A binder at this site had to satisfy two kinds of chemistry at once. The target, a four-helix bundle copper-binding protein from Halobacillus, offered a helical face on which greasy and aromatic side chains lay among glutamates, and beside it a strand with backbone groups available for hydrogen bonding. Covering nonpolar surface is generally favorable, but covering a charge or a backbone amide is costly unless a partner replaces the displaced water.

Target sequence: MANKSKDILLKKSNLLKECGDAYRYAVEVISKDSPTAEVICRSSAEICQNCAEECVDLESASSSKDPTYDMCLEYASLCEELLNYVHVTDKVKIEKTM

Starting nanobody sequence: QVKLQQSGGGLVQPGGSLRLSCAASESVSSLSGMGWYRQAPGNQRELVATIIADGLLVYADSVKGRFTISRDNAKNTVYLQMNNLEPGDTAVYYCNLRVPKGRGDYEDYWGQGTQVTVSS

Modelled complex:
Amino acid sequence: MANKSKDILLKKSNLLKECGDAYRYAVEVISKDSPTAEVICRSSAEICQNCAEECVDLESASSSKDPTYDMCLEYASLCEELLNYVHVTDKVKIEKTM
Amino acid sequence: QVKLQQSGGGLVQPGGSLRLSCAASESVSSLSGMGWYRQAPGNQRELVATIIADGLLVYADSVKGRFTISRDNAKNTVYLQMNNLEPGDTAVYYCNLRVPKGRGDYEDYWGQGTQVTVSS
């Protein structure tokens, strides 16, 4: 068994957790209608994009299928979607689930 | 290609209730959004309610407190419970599935629509 493969998988798991945490933080901020919501959502999207790039660097292969890379980019898209709702908060009500 | 099968709808008296269902033909990611839009004659399609991934419910102000959106990920199905219906809720209701593609891109899928009519 290659210890490098286990180490890479752990690093990718941590990167995905960072994406999820960034998304959940953005959700928290927008649900409270905070004046910093736009900055936080944009920063969270950037965090998720950076995590996706780190996944590529760990594999040293830009053409490989990588589920973790794909999910990091999906979290980035979710953070950017939240920005759309920051701009229309006078027309919608936003709630958290759990 | 993902297809959305809607069910529910119909004619109801003011104050009544209806429940809409929409099932996706394939398993969808928990990061996908599912929701409901509606369009009355002469109006643009408008958001009613949507679930964004696993964390956020978004409701139009006009339905807040009366409508409840929910999702069963195991069944790839989204539900809209509509209570205290008003004539202004009369519209064709469309199910939406929004699949994030990264870098701010999305792919949207739409159901065929179902008529909801609130009339005495």

Residues are numbered sequentially along each chain, without an antibody numbering scheme. Every structure and every judgment of binding here came from computation, not experiment.

In the starting model, the nanobody's CDR2 and the framework after it ran along target residues Lys91 to Thr97, pairing backbone to backbone. CDR1 touched the helix bearing target Glu74 and Leu78, and CDR3 reached target Ser77, Glu80 and Glu81. Each design made one substitution in the incumbent, the best design so far, and was compared with it.

## Design 1: Position 59

Changing binder Tyr59 to Asn, in CDR2, weakened predicted binding. Tyrosine had made a backbone hydrogen bond with target Lys93 and rested against target Glu95. Asparagine kept only the backbone bond. Elsewhere, binder Ile52 lost its contacts with target Tyr23 and Tyr85, and binder Ala53 left target Leu78. Binder Asp54 gained a salt bridge to target Arg24 and binder Leu57 met Glu95, but these apparently did not compensate.

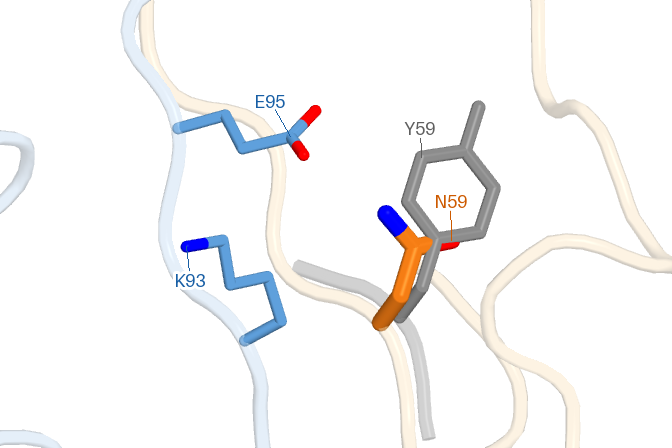
Tyr59 to Asn near target Lys93 and Glu95, with the old side chain gray, the new one orange and target residues blue. These views use one predicted model apiece and draw its polar contacts as dashes; the text goes by what most predictions agree on, which may be fewer bonds.

## Design 2: Position 31

With binder Leu31 to Ile, in CDR1, the design ranked about level with the incumbent. Leucine had lain against target Glu74, Tyr75 and Leu78. Its isomer exchanged Tyr75 for Met71, while binder Leu57 picked up target Glu95. One branched hydrocarbon seemed to cover this patch about as well as the other, and the starting design remained the incumbent.

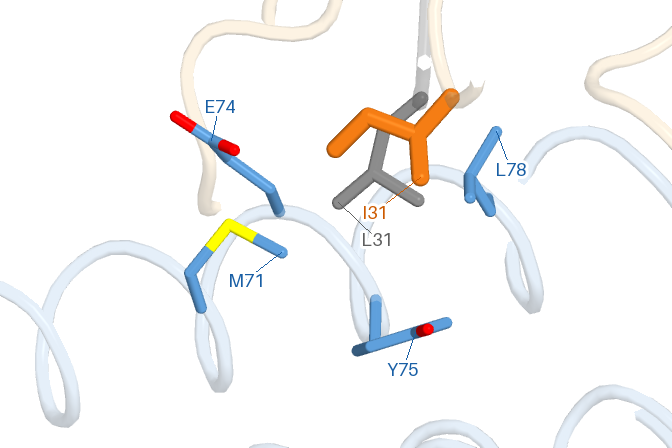
Leu31 to Ile beside target Met71, Glu74, Tyr75 and Leu78.

## Design 3: Position 54

Binder Asp54 to Lys, in CDR2, left predicted binding essentially unchanged. Aspartate had formed a hydrogen bond between its backbone and target Thr97, whereas lysine only grazed target Tyr23, Tyr75 and Thr97. The backbone bond to Tyr23 passed from binder Ile52 to Ala53, and binder Asp61 slipped off target Val92. Tolerance of a charge reversal suggested that charge mattered little here. Asp54 was retained.

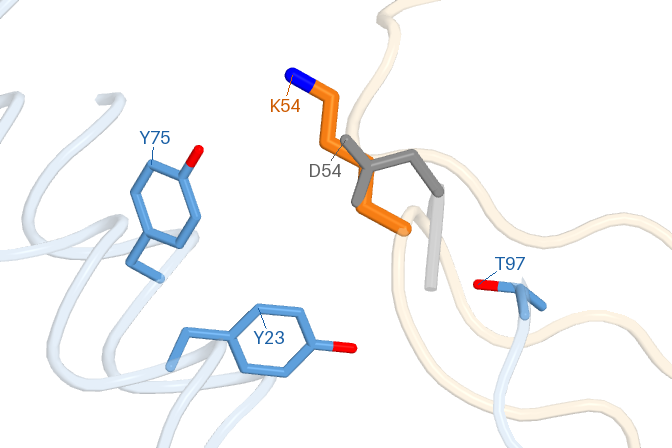
Asp54 to Lys with target Tyr23, Tyr75 and Thr97.

## Design 4: Position 52

Binder Ile52 to Val, in CDR2, gave a better predicted binder, which became the incumbent. Valine preserved the backbone hydrogen bond to target Tyr23 and the contact with target Glu81, but no longer reached target Tyr85. A lost contact does not explain a gain. Possibly the shorter side chain, still branched next to the backbone, fitted more easily against the helices.

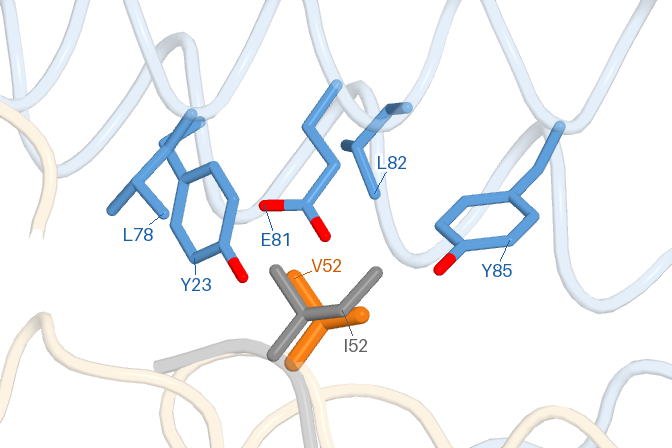
Ile52 to Val among target Tyr23, Leu78, Glu81, Leu82 and Tyr85.

## Design 5: Position 57

Predicted binding was far weaker after binder Leu57 to Lys, in CDR2. Leucine had paired its backbone with target Glu95 and laid its side chain against target Thr97. A lysine near a glutamate might look attractive, but this variant could not be placed reliably on the target, so its contacts were unknown. Leucine's compact nonpolar shape may have supported the strand pairing.

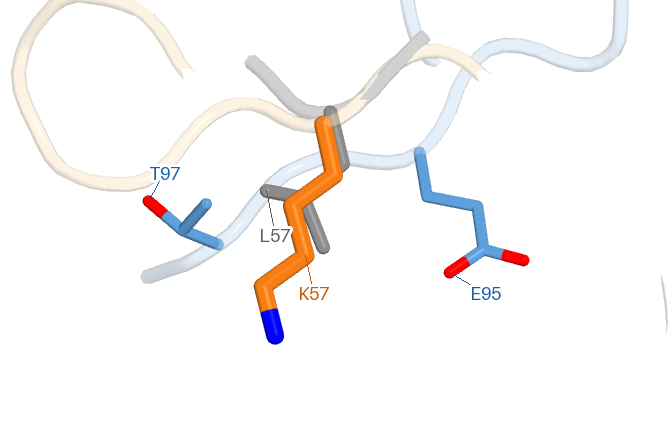
Leu57 to Lys, laid onto the incumbent's pose, near target Glu95 and Thr97.

## Design 6: Position 31

The design carrying binder Leu31 to Met ranked lower. In the Val52 incumbent, leucine touched target Met71, Glu74, Tyr75 and Leu78, and methionine touched the same residues, so the contacts did not explain the drop. Since isoleucine had been tolerated, the patch may have preferred a branched side chain to a flexible one, which gives up more freedom when held in place.

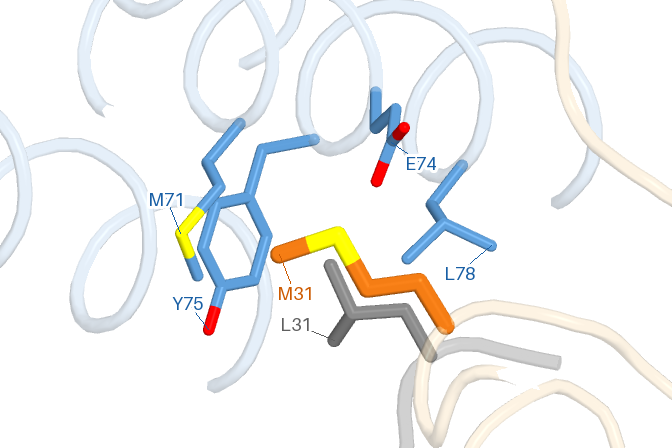
Leu31 to Met beside target Met71, Glu74, Tyr75 and Leu78.

## Design 7: Position 57

Binder Leu57 to Phe produced a much poorer predicted binder. No dependable model of the complex emerged to show what became of leucine's contacts with target Glu95 and Thr97. Phenylalanine is nonpolar, so the charge on lysine could not be the whole story at this position. Size or shape probably mattered too.

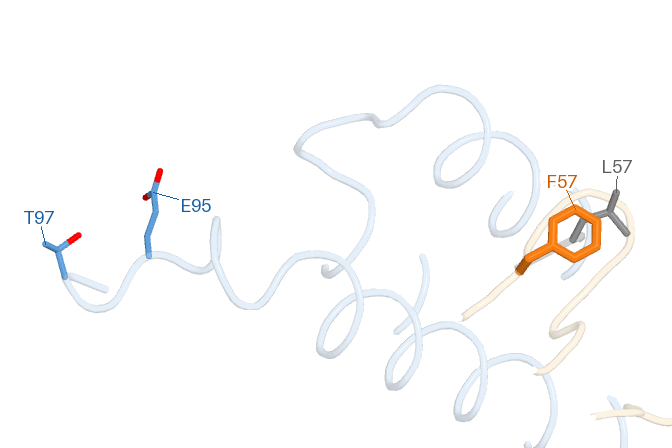
Leu57 to Phe near target Glu95 and Thr97.

## Design 8: Position 59

Substituting binder Tyr59 to Leu made predicted binding weaker. In this incumbent, tyrosine's only steady contact was the backbone hydrogen bond with target Lys93, and leucine kept it. The contacts therefore offered no explanation, although a nonpolar side chain was evidently no adequate stand-in for the phenolic ring.

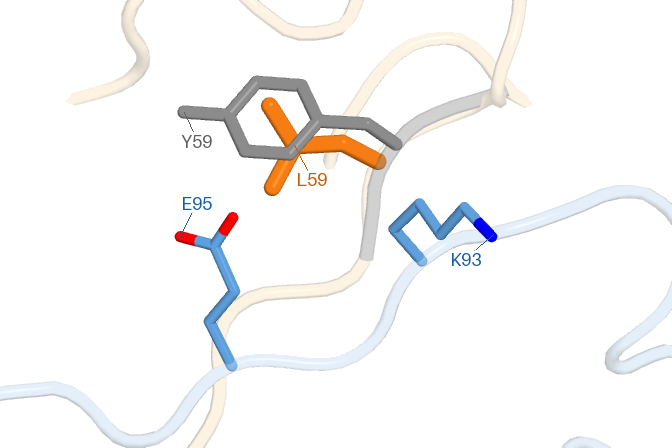
Tyr59 to Leu near target Lys93 and Glu95.

## Design 9: Position 55

Binder Gly55 to Trp, in CDR2, ranked far below the incumbent. Glycine had made a backbone hydrogen bond with target Thr97, at one end of the paired segment. With tryptophan, the binder's placement became uncertain. Glycine permits close approach and backbone angles that other residues resist, and the large indole may have taken away either advantage.

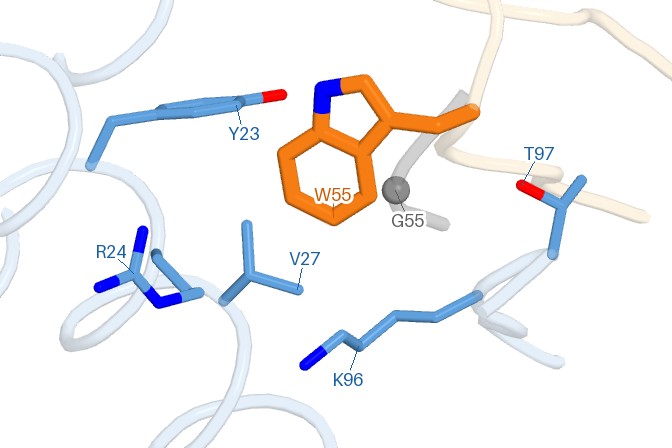
Gly55 to Trp with target Tyr23, Arg24, Val27, Lys96 and Thr97.

## Design 10: Position 59

Binder Tyr59 to Arg weakened predicted binding sharply. Arginine kept the backbone bond with target Lys93 and formed a salt bridge with target Glu95, as did binder Lys64, which ceded its contact with Lys93 to binder Asp61. However, the backbone hydrogen bonds from binder Val52 to target Tyr23 and from binder Asp54 to target Thr97 disappeared. The new ion pairs may have been worth less than the seating of CDR2, since water competes strongly for surface charges.

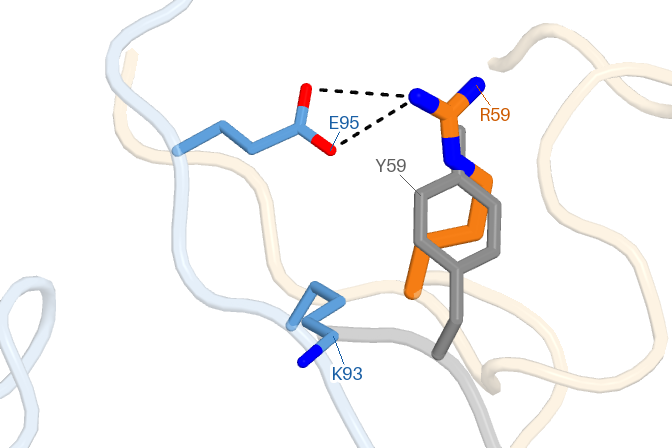
Tyr59 to Arg near target Lys93 and Glu95.

## Design 11: Position 57

After binder Leu57 to Trp, the design was a far poorer predicted binder. Leucine's backbone bond to target Glu95 and its contact with target Thr97 gave way to a complex too uncertain to interpret. As with phenylalanine, a broad, rigid ring may have been hard to accommodate beside the target strand.

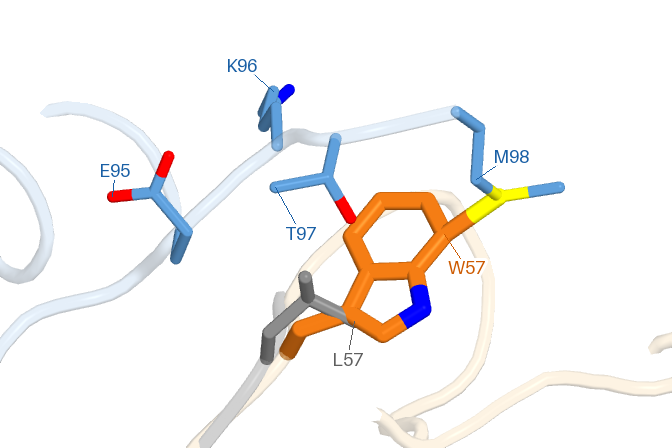
Leu57 to Trp with target Glu95, Lys96, Thr97 and Met98.

## Design 12: Position 59

Binder Tyr59 to Ala yielded a poorer predicted binder. The backbone bond with target Lys93 survived again, while in CDR3 binder Tyr106 stopped resting against target Ser77. Polar, aliphatic, charged and small replacements had all kept the Lys93 bond and all ranked lower. The tyrosine side chain thus seemed to contribute something itself, perhaps by steadying the binder's strand.

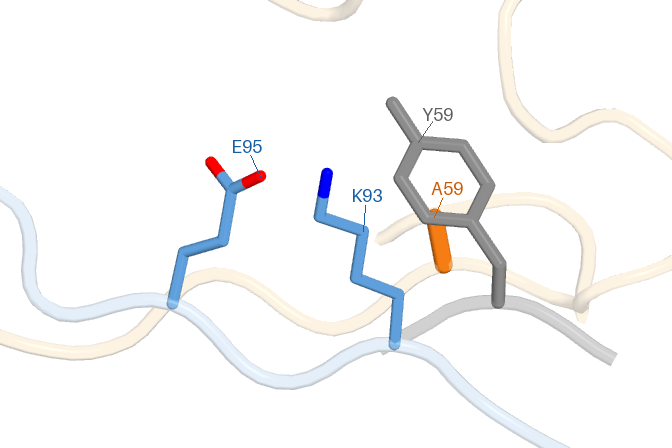
Tyr59 to Ala near target Lys93 and Glu95.

## Design 13: Position 57

Binder Leu57 to His ranked much lower. This variant also lacked a trustworthy bound arrangement to compare with leucine's hold on target Glu95 and Thr97. Histidine is smaller and more polar than the other rings tried, so bulk alone was an unlikely cause. A need for leucine's branched aliphatic shape would fit all the results here, though it remained an inference.

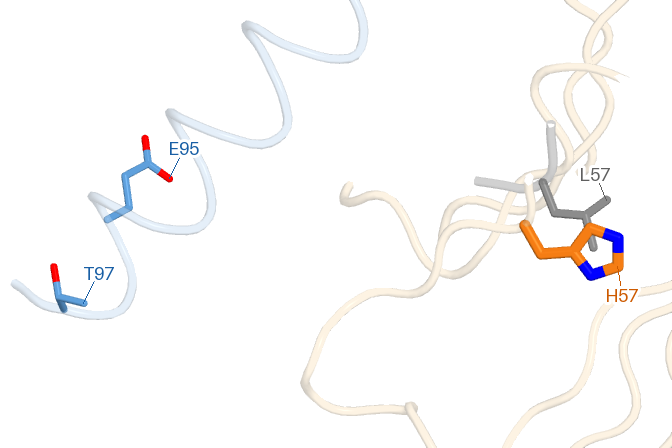
Leu57 to His near target Glu95 and Thr97.

## Design 14: Position 52

Predicted binding became much weaker with binder Val52 to Ala. Valine had touched target Glu81 and hydrogen-bonded through its backbone to target Tyr23, but the alanine variant found no convincing position on the target. Shortening isoleucine had helped, so this result suggested an optimum in size, with alanine too small to fill the space or brace CDR2.

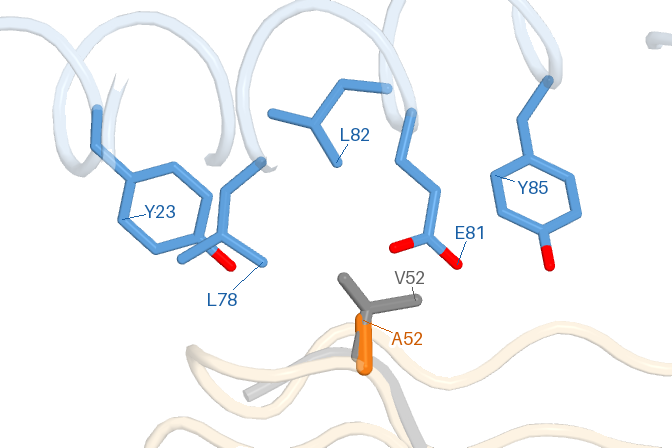
Val52 to Ala, laid onto the incumbent's pose, among target Tyr23, Leu78, Glu81, Leu82 and Tyr85.

## Design 15: Position 33

Binder Gly33 to Lys, in CDR1, strengthened predicted binding and was carried forward alongside Val52. Glycine had made no lasting contact with the target. Lysine lay along target Glu81, formed a salt bridge with it and hydrogen-bonded to target Tyr85. Binder Thr50 also met Tyr85, while binder Tyr106 lost its contacts with target Ser77 and Glu81. The gain plausibly came from a side chain long enough to bring its amine to both a carboxylate and a hydroxyl.

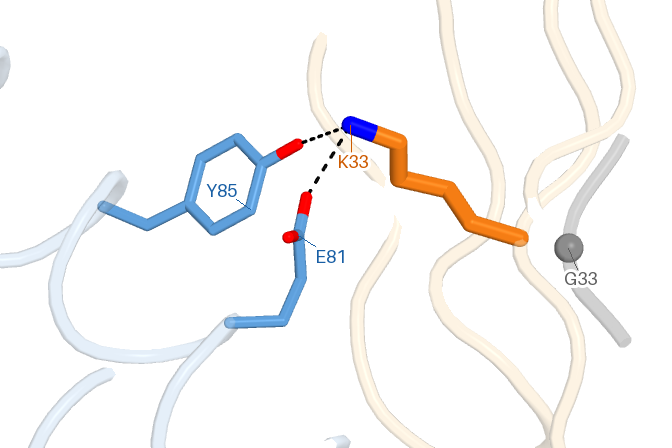
Gly33 to Lys with target Glu81 and Tyr85.

## Design 16: Position 104

Binder Gly104 to Ser, in CDR3, ranked higher and became the incumbent. Glycine had hydrogen-bonded to target Glu80 through its backbone, and serine kept that bond while adding one from its hydroxyl. Neighboring binder Arg103 now lay against target Ala76 and Glu80 and formed a salt bridge with the latter. Serine probably helped both by donating to the carboxylate and by restraining the loop.

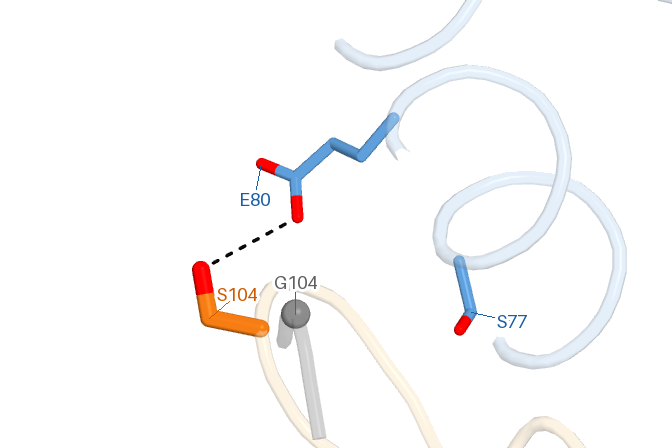
Gly104 to Ser with target Ser77 and Glu80.

## What the target wanted

The best design combined Ile52 to Val, Gly33 to Lys and Gly104 to Ser. It was a far better predicted binder than the start, and its interface was modelled with confidence.

Final nanobody sequence: QVKLQQSGGGLVQPGGSLRLSCAASESVSSLSKMGWYRQAPGNQRELVATIVADGLLVYADSVKGRFTISRDNAKNTVYLQMNNLEPGDTAVYYCNLRVPKGRSDYEDYWGQGTQVTVSS

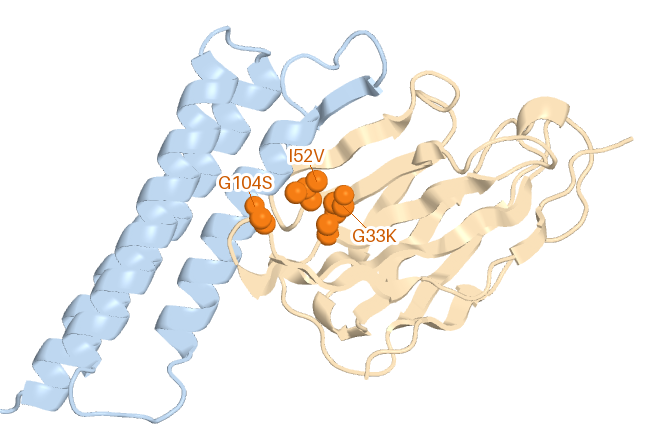
The final complex, with the target pale blue, the binder pale orange and the side chains that differ from the start as orange spheres.

Along the target strand and its flanking loops, the predictions favored preserving the backbone pairing of binder Gly55, Leu57, Tyr59 and Asp61 with target Thr97, Glu95, Lys93 and Lys91. Side chains mattered even here: glycine was preferred at 55, leucine at 57 and tyrosine at 59, whereas binder position 54 accepted either charge.

Against the helices, they favored branched hydrocarbons, with valine at binder position 52 and leucine or isoleucine at 31. Binder Leu56 and Val58 covered further nonpolar surface, including target Val27, Tyr85 and Ile94, but were never varied. The helical glutamates favored well-placed cations and hydrogen bond donors: binder Lys33 joined Arg98 at target Glu81, and binder Ser104 and Arg103 engaged target Glu80.

The predictions argued against methionine at binder position 31, alanine at 52, tryptophan at 55, and lysine or aromatic rings at 57. They also disfavored placing positive charge at 57 or 59 beside target Glu95, where even new salt bridges came with much weaker predicted binding.